# Side chains at the interface of a minibinder and a carbamoyltransferase domain

The surface this binder covered was a patch of strands, loops and one helix, where proline, tyrosine, leucine and valine side chains lay among arginines and aspartates. It belonged to a carbamoyltransferase C-terminal domain-containing protein from Bacteroidota, and the binder was a helical chain of 67 residues.

Target sequence: MSQKVLMYSAQTAAEYLFNGFIGGFTRGRAEAGPRALGNRSILADARSVTNKDRINGFIKNRMAFQPLAPLCLDEDFDKYFERLSCDISLDYMLFAVKCKPLAEQTVPAIIHADQTARVQLINKENYPHLYELLIEFKKLSGIGILINTSFNGKGEPIVNTPDQAYAAYKTLDLDFLVLDKYFITERL

Starting binder: SRREELLKKFEELGKRLEEKVKGDEEAYWEVQAFRLVTRLRVEDAKDDEEAIEILEEAIETLEEELQ

Computed backbone of the complex, before any changes:
């Protein structure tokens, strides 16, 4: 297959995600904090258990039942999830929350066996680039939720240079790669 | 060949720019992404004429950034 290099746009990336493609996302500085949050991330459609199986089985080489943590638009949280009883911040995905029936019906890839999920909230102020991507994805799917996991294979460090990201994109057989302002894919 | 000469010059200028922006993590990422994408475009070029055009434009960009 021939490779294409395009200019990144949230709309293009959202269209690929909507069509079931799995992408590596890299830009600028790595995020501070306990998980990858769009600057060194693999993102995918949470509606698709096929995506969960690809990520767990092929990319991460781990048990298929392992749920994948989601990004969720802040304004959509209460539609899909219930807060636990304490006043604890969800900004760092520290706590599992109970899933409402709508989440079970629409985004099965992120649901734990006990009907919980570890959710990272996204808004315009904290993660403006991810926010824009989620908005564009929601325009297509009606759903402001994406799978998010670290951009690495089993036993490998998270990618930290464009060359490492490109090598990982090829080795992990991801469908596309976002390198800052560039969008790289072999999918036409 | 002209293509090989330009590729060598492109890599030399890219390395100089990398050193210039070494302490700026965002600039470093931009430079290295530009170098990688340029190499990919050259590898995908249909013939040497297209590759030369890509490299000449990329070299101009690097020379401007090194000013």
């Amino acid at each position: 297959m021939s490779q294409k290099v395009l200019m990144y746009s949230a709309q293009t990336a959202a269209e690929y995600l909507f069509n079931g493609f799995i992408g590596g996302f890299t830009r600028g500085r790595a995020e501070a904090g306990p998980r990858a949050l769009g600057n060194r991330s693999i993102l995918a459609d949470a509606r698709s258990v096929t995506n969960k199986d690809r990520i767990n089985g092929f990319i991460k080489n781990r048990m298929a039942f392992q749920p994948l943590a989601p990004l969720c638009l802040d304004e959509d949280f209460d539609k899909y999830f219930e807060r636990l009883s304490c006043d604890i911040s969800l900004d760092y995905m520290l706590f599992a929350v109970k899933c409402k029936p709508l989440a079970e019906q629409t985004v099965p890839a992120i649901i734990h066996a006990d009907q919980t999920a570890r959710v990272q909230l996204i808004n315009k102020e904290n993660y403006p680039h991810l926010y824009e991507l989620l908005i564009e994805f929601k325009k297509l799917s009606g759903i402001g939720i994406l799978i998010n996991t670290s951009f690495n294979g089993k036993g490998e460090p998270i990618v930290n240079t464009p060359d490492q990201a490109y090598a990982a994109y090829k080795t992990l057989d991801l469908d596309f790669l976002v390198l800052d302002k560039y969008f790289i894919t072999e999918r036409l | 060949s002209r293509r090989e000469e330009l590729l060598k010059k492109f890599e030399e200028l890219g390395k100089r720019l990398e050193e210039k922006v070494k302490g700026d993590e965002e600039a470093y990422w931009e430079v290295q992404a530009f170098r990688l994408v340029t190499r990919l475009r050259v590898e995908d070029a249909k013939d040497d004429e297209e590759a030369i055009e890509i490299l000449e434009e990329a070299i101009e960009t690097l020379e401007e950034e090194l000013q």

Every structure and outcome described here was computed, and none was measured.

The starting binder met the target with its second helix. Binder residues E25 and W29 faced the target's loops, Q32, A33 and L36 gathered around target P162, and V37, L40 and R41 reached toward target V5, Y166 and Y182. A script chose the replacements, and each mutant was compared with its parent, the best design up to that point.

1. E25Q + L36A + R39L was predicted to bind worse. Binder E25 and R39 had formed salt bridges with target R29 and D163, and neither new residue kept a steady contact. L36 had rested against target P162, Y166 and L179, whereas alanine only grazed P162 and D163. Charge pairing and hydrophobic contact went together, so their shares of the loss could not be separated.

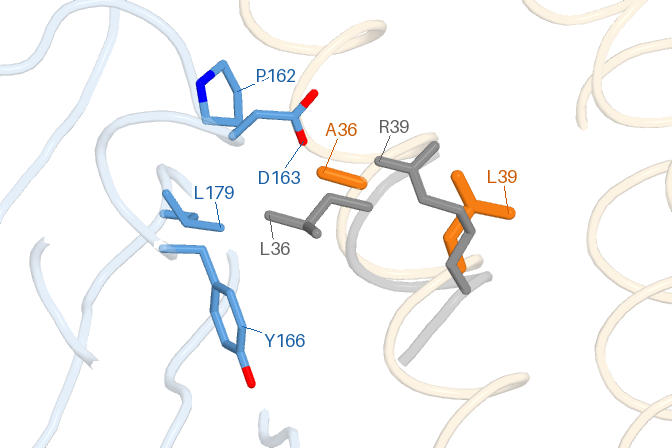
L36A + R39L near target P162, D163, Y166 and L179, with old side chains in gray, new ones in orange and target residues in blue. The close-ups each come from a single predicted structure, whose polar contacts are dashed; the text goes by what most predictions agree on, which may be fewer bonds.

2. Q32N left the ranking about where it was. Asparagine kept the amide group on a shorter side chain and still leaned on target P162. Binder W29 and A33 picked up contact with target L179, without evident benefit, and the parent was retained.

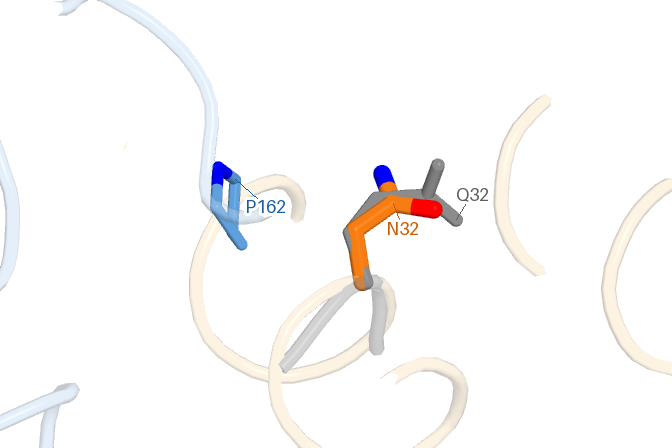
Q32N beside target P162.

3. E25I + E26H + L36T came out behind in the prediction. Isoleucine still touched target R29 but could not form a salt bridge, and histidine only brushed target G28. Threonine kept target P162 and hydrogen-bonded to D163, but lost Y166 and L179. A polar group may have been a poor exchange for that hydrophobic contact, though it was not tested alone.

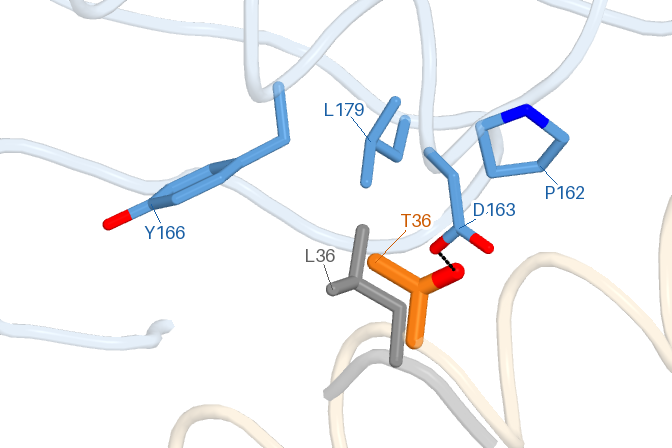
L36T among target P162, D163, Y166 and L179.

4. W29E was a predicted loss. The tryptophan had lain against target T26, R40, N160, T161 and P162, and glutamate traded all of this for a salt bridge with target R40. The charge pair apparently could not make up for the broad surface of a ring.

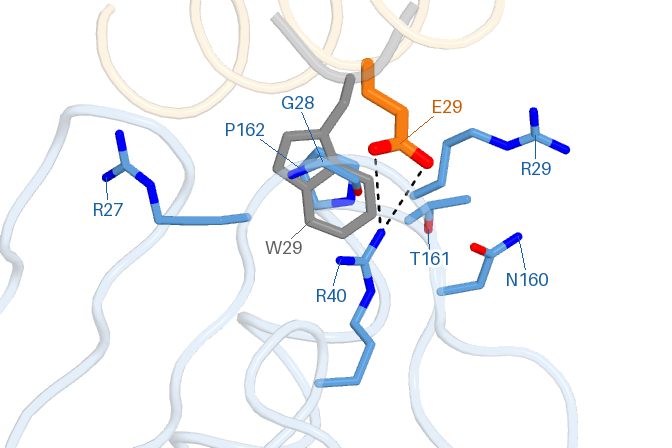
W29E with target R40, N160, T161 and P162 nearby.

5. E25D made no clear difference to the prediction. The shorter aspartate gave up the salt bridge and hardly reached target R29, which suggested that this bridge contributed little. E25 stayed in the parent.

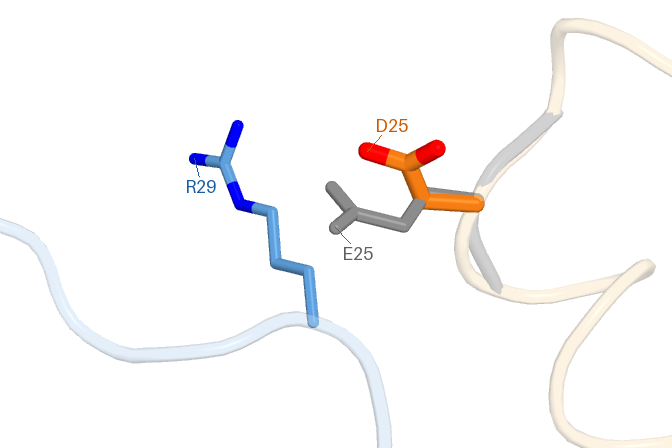
E25D next to target R29.

6. W29D ranked worse. Aspartate lost the tryptophan's contacts and merely skimmed target G28 and P162, without the salt bridge that glutamate had made. Both acids had now fared poorly here, as would be expected if the site needed a large, flat side chain.

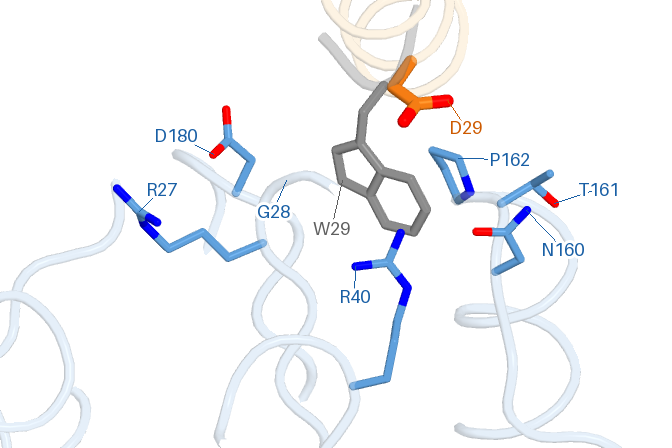
W29D near target G28, R40 and P162.

7. A33K + L36K + R41L produced a large predicted loss. The computation could not place the binder with confidence, so there were no new contacts to interpret. In the parent, A33 and L36 had sat against target P162 and the tyrosines Y182 and Y166, and R41 against target V5. Long, charged lysines on that largely hydrophobic surface were a plausible cause, but an unproven one.

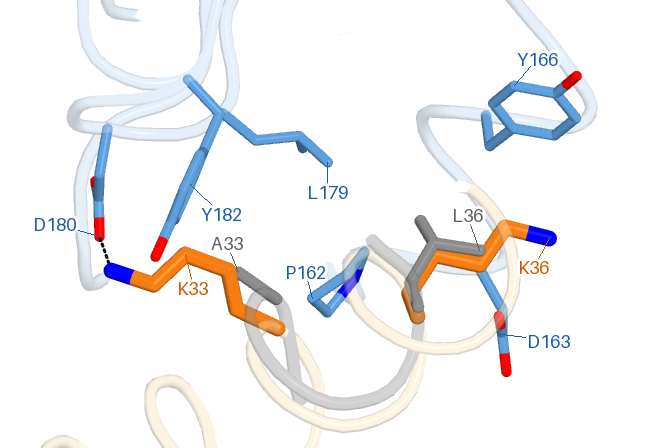
A33K + L36K with target P162, Y166, L179 and Y182.

8. W29F was predicted to bind better. Phenylalanine kept the contacts with target T26, R40, T161 and P162, let go of N160, and added R27, G28, L179 and D180. The smaller aromatic ring seemed to settle more fully between the target's loops. This mutant became the parent.

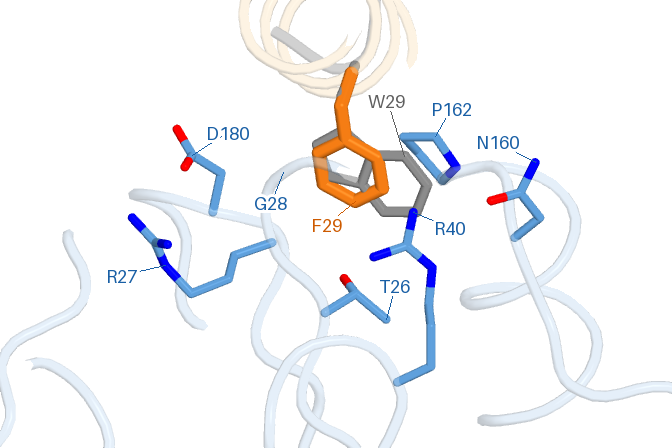
W29F among target T26, R27, G28, R40, P162 and D180.

9. E30F + F34I + L40F was expected to hurt. Binder F30 removed a like-charge pairing with target D180 and lay against D180 and K181. I34 made firmer contact with target Y182, and F40 added target I184 to Y166. However, binder A33 lost Y182 and L36 lost Y166, so the new contacts may have come at the expense of the helix's central fit.

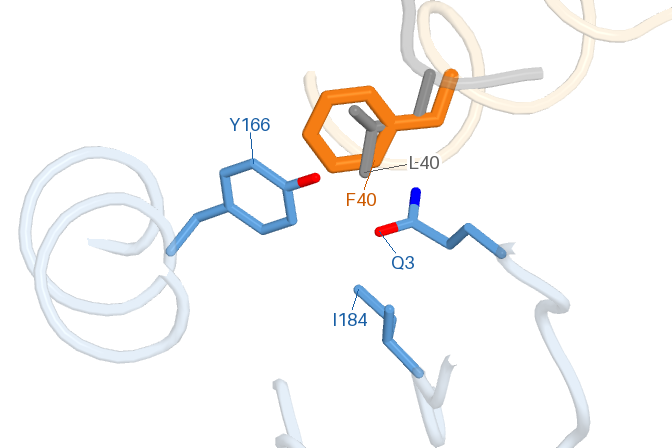
L40F near target Q3, Y166 and I184.

10. Q32Y ranked far worse. Glutamine had touched only target P162, while tyrosine also reached T161 and D163 and hydrogen-bonded to the latter. Elsewhere, binder F29, A33 and V37 lost target T161, P162 and V5, respectively. The bulky ring probably shifted the helix, improving its own contacts while weakening those of its neighbors.

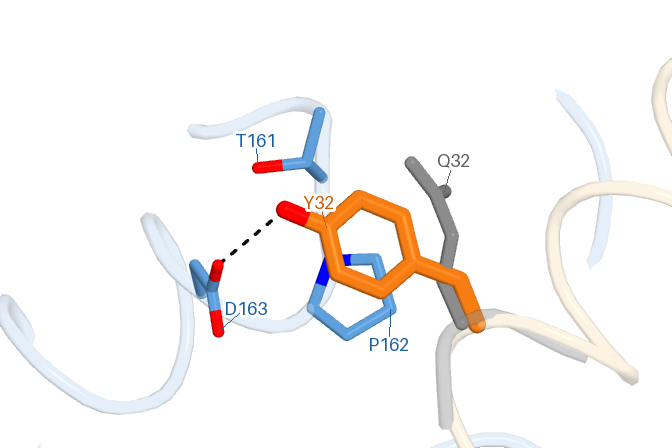
Q32Y beside target T161, P162 and D163.

11. E30Q + A33V + L40M was predicted to bind worse. Glutamine removed the negative charge near target D180. V33 added target L179 and D180 to the alanine's contacts, and M40 spread from target Y166 to V5 and I184. Meanwhile, binder F29 lost L179 and D180, and L36 lost Y166. Valine may have crowded the phenylalanine, although no single replacement could be blamed.

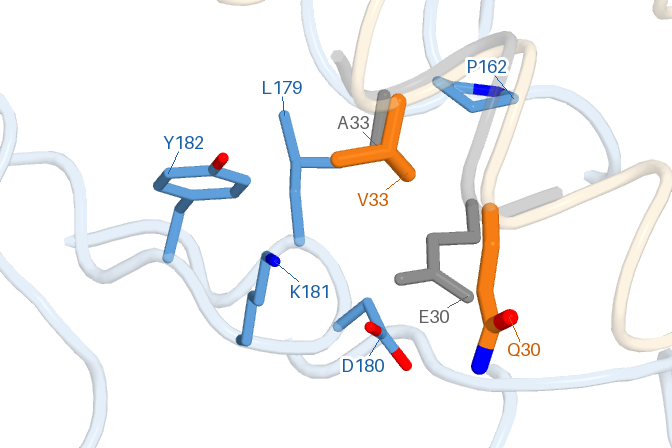
A33V + E30Q near target P162, L179, D180 and Y182.

12. E26R + F29I + D44E fell far behind in the prediction. Of the phenylalanine's many partners, isoleucine retained only target P162. The new arginine put a positive charge close to target R27, while position 44 stayed in faint contact with target Q3. Both the missing ring and the charge repulsion could have contributed.

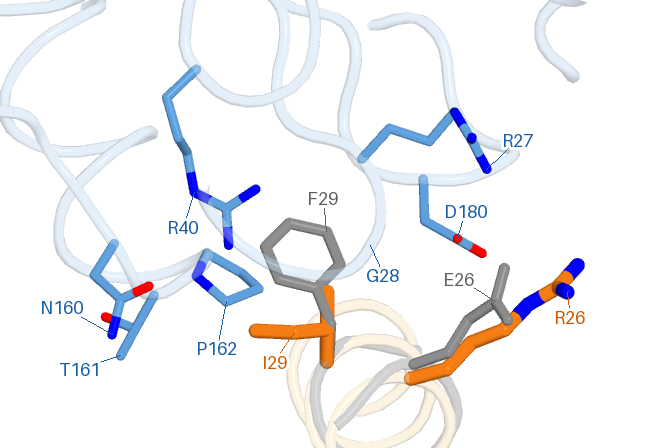
F29I + E26R with target R27, G28, R40 and P162.

13. E25V + E26Q + Q32E was a predicted loss. Valine touched target R29 without a salt bridge, and Q26 gained hydrogen bonds to target D180 and the backbone of G28. E32 lay against target T161 and P162, while binder F29 lost T161 and L179. The new hydrogen bonds did not rescue the combination, perhaps because the ring sat less well.

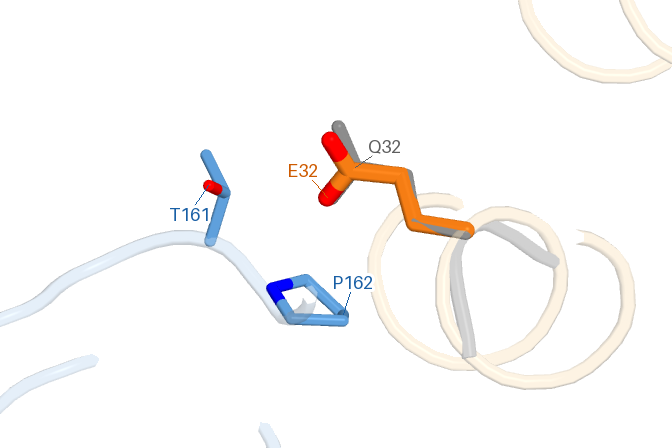
Q32E beside target T161 and P162.

14. F29W + V37A + R41M ranked worse. Tryptophan regained target N160 but lost G28 and D180. A37 kept target Y182 and gave up V5, which M41 contacted more firmly than arginine had. Binder A33 also moved from target P162 and Y182 to L179. The result agreed with the earlier preference for phenylalanine, but said little about the other two replacements.

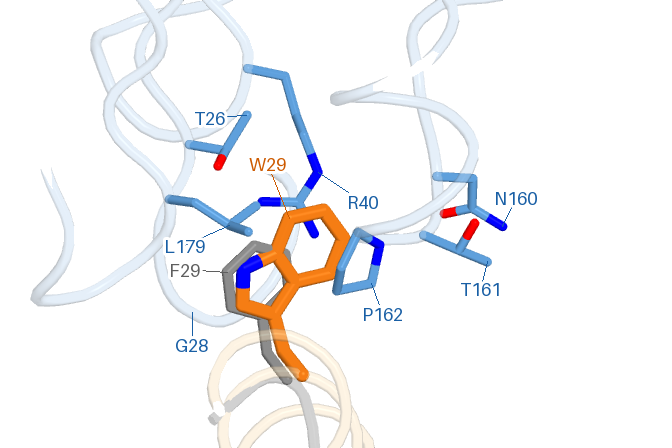
F29W among target T26, G28, R40, N160 and P162.

15. F34L was predicted to bind about as well as the parent. Both side chains lay at the fringe of the interface, only just reaching target Y182. Binder V37 lost target V5, and R39 lost its salt bridge with target D163, at no clear cost. The replacement was not kept.

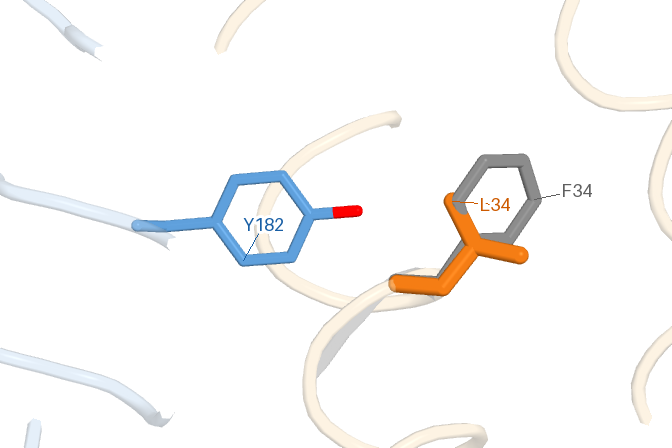
F34L near target Y182.

16. I52V was neutral in the prediction. This position lay in the binder's third helix, and neither side chain made lasting contact with the target. Binder F29 lost target T161, but the ranking held and the parent remained.

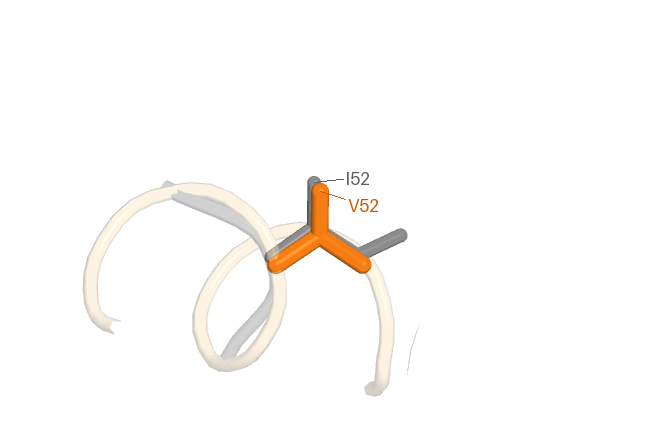
I52V, with no target residue close enough to be drawn.

17. L36V + V37A + T61E came out ahead in the prediction. In the parent, L36 had touched target P162 and Y166, and valine added D163 and L179. A37 kept target Y182 and released V5, while binder L40 gained target V5 and Q3. Target L179 passed from binder F29 to A33. Position 61, in the third helix, had no steady target contact before or after. Smaller side chains may have let the helix sit closer, but the gain belonged to the combination, which became the parent.

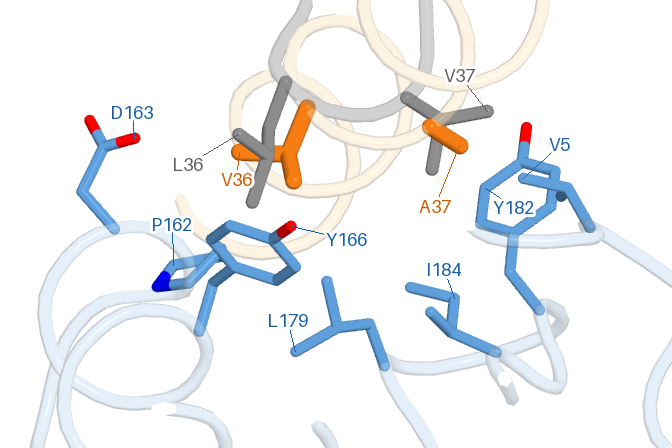
L36V + V37A with target V5, P162, D163, Y166, L179 and Y182.

18. K8R + E25P + Q67A ranked about level with the parent and was not carried forward. Binder positions 8 and 67 remained clear of the target. Proline still touched target R29 without the salt bridge, a further sign that this charge pair was dispensable.

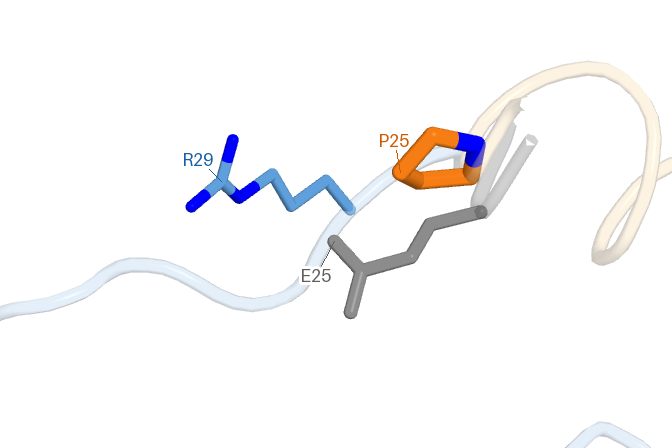
E25P next to target R29.

The best design overall was mutant 17, carrying W29F + L36V + V37A + T61E. It was predicted to bind far better than the starting design, and its interface was modelled with confidence.

Final binder: SRREELLKKFEELGKRLEEKVKGDEEAYFEVQAFRVATRLRVEDAKDDEEAIEILEEAIEELEEELQ

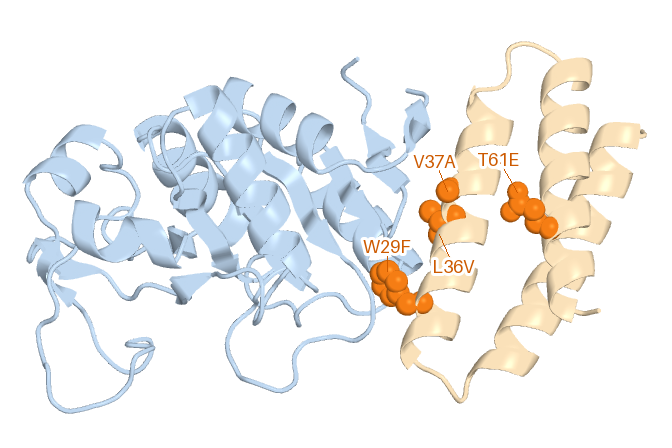
The whole final complex, with the target in pale blue, the binder in pale orange and side chains that differ from the start as orange spheres.

For this target, the predictions favored an aromatic ring at binder position 29, set among target T26, R27, G28, R40, T161 and P162. Phenylalanine did best and tryptophan was the runner-up. Acids fared worse than tryptophan, and the mutant carrying isoleucine fell far behind its parent.

Along the middle of the helix, the predictions favored compact hydrophobic side chains: A33, V36 and A37 against target P162, Y166, L179 and Y182, followed by L40 against target V5, Y166 and I184. That evidence came from combined replacements, in which larger residues at 33 or 40, and alanine, threonine or lysine at 36, accompanied predicted losses. Position 32 suited a modest amide, either glutamine or asparagine, and tyrosine there was strongly disfavored.

At the rim, binder E25, R39 and D44 paired with target R29, D163 and K4, though the first two bridges could each be lost with little predicted effect. The changes to avoid were bulk or charge in the middle of the helix face, and new contacts that came at the cost of seating F29, A33 and position 36 against the target.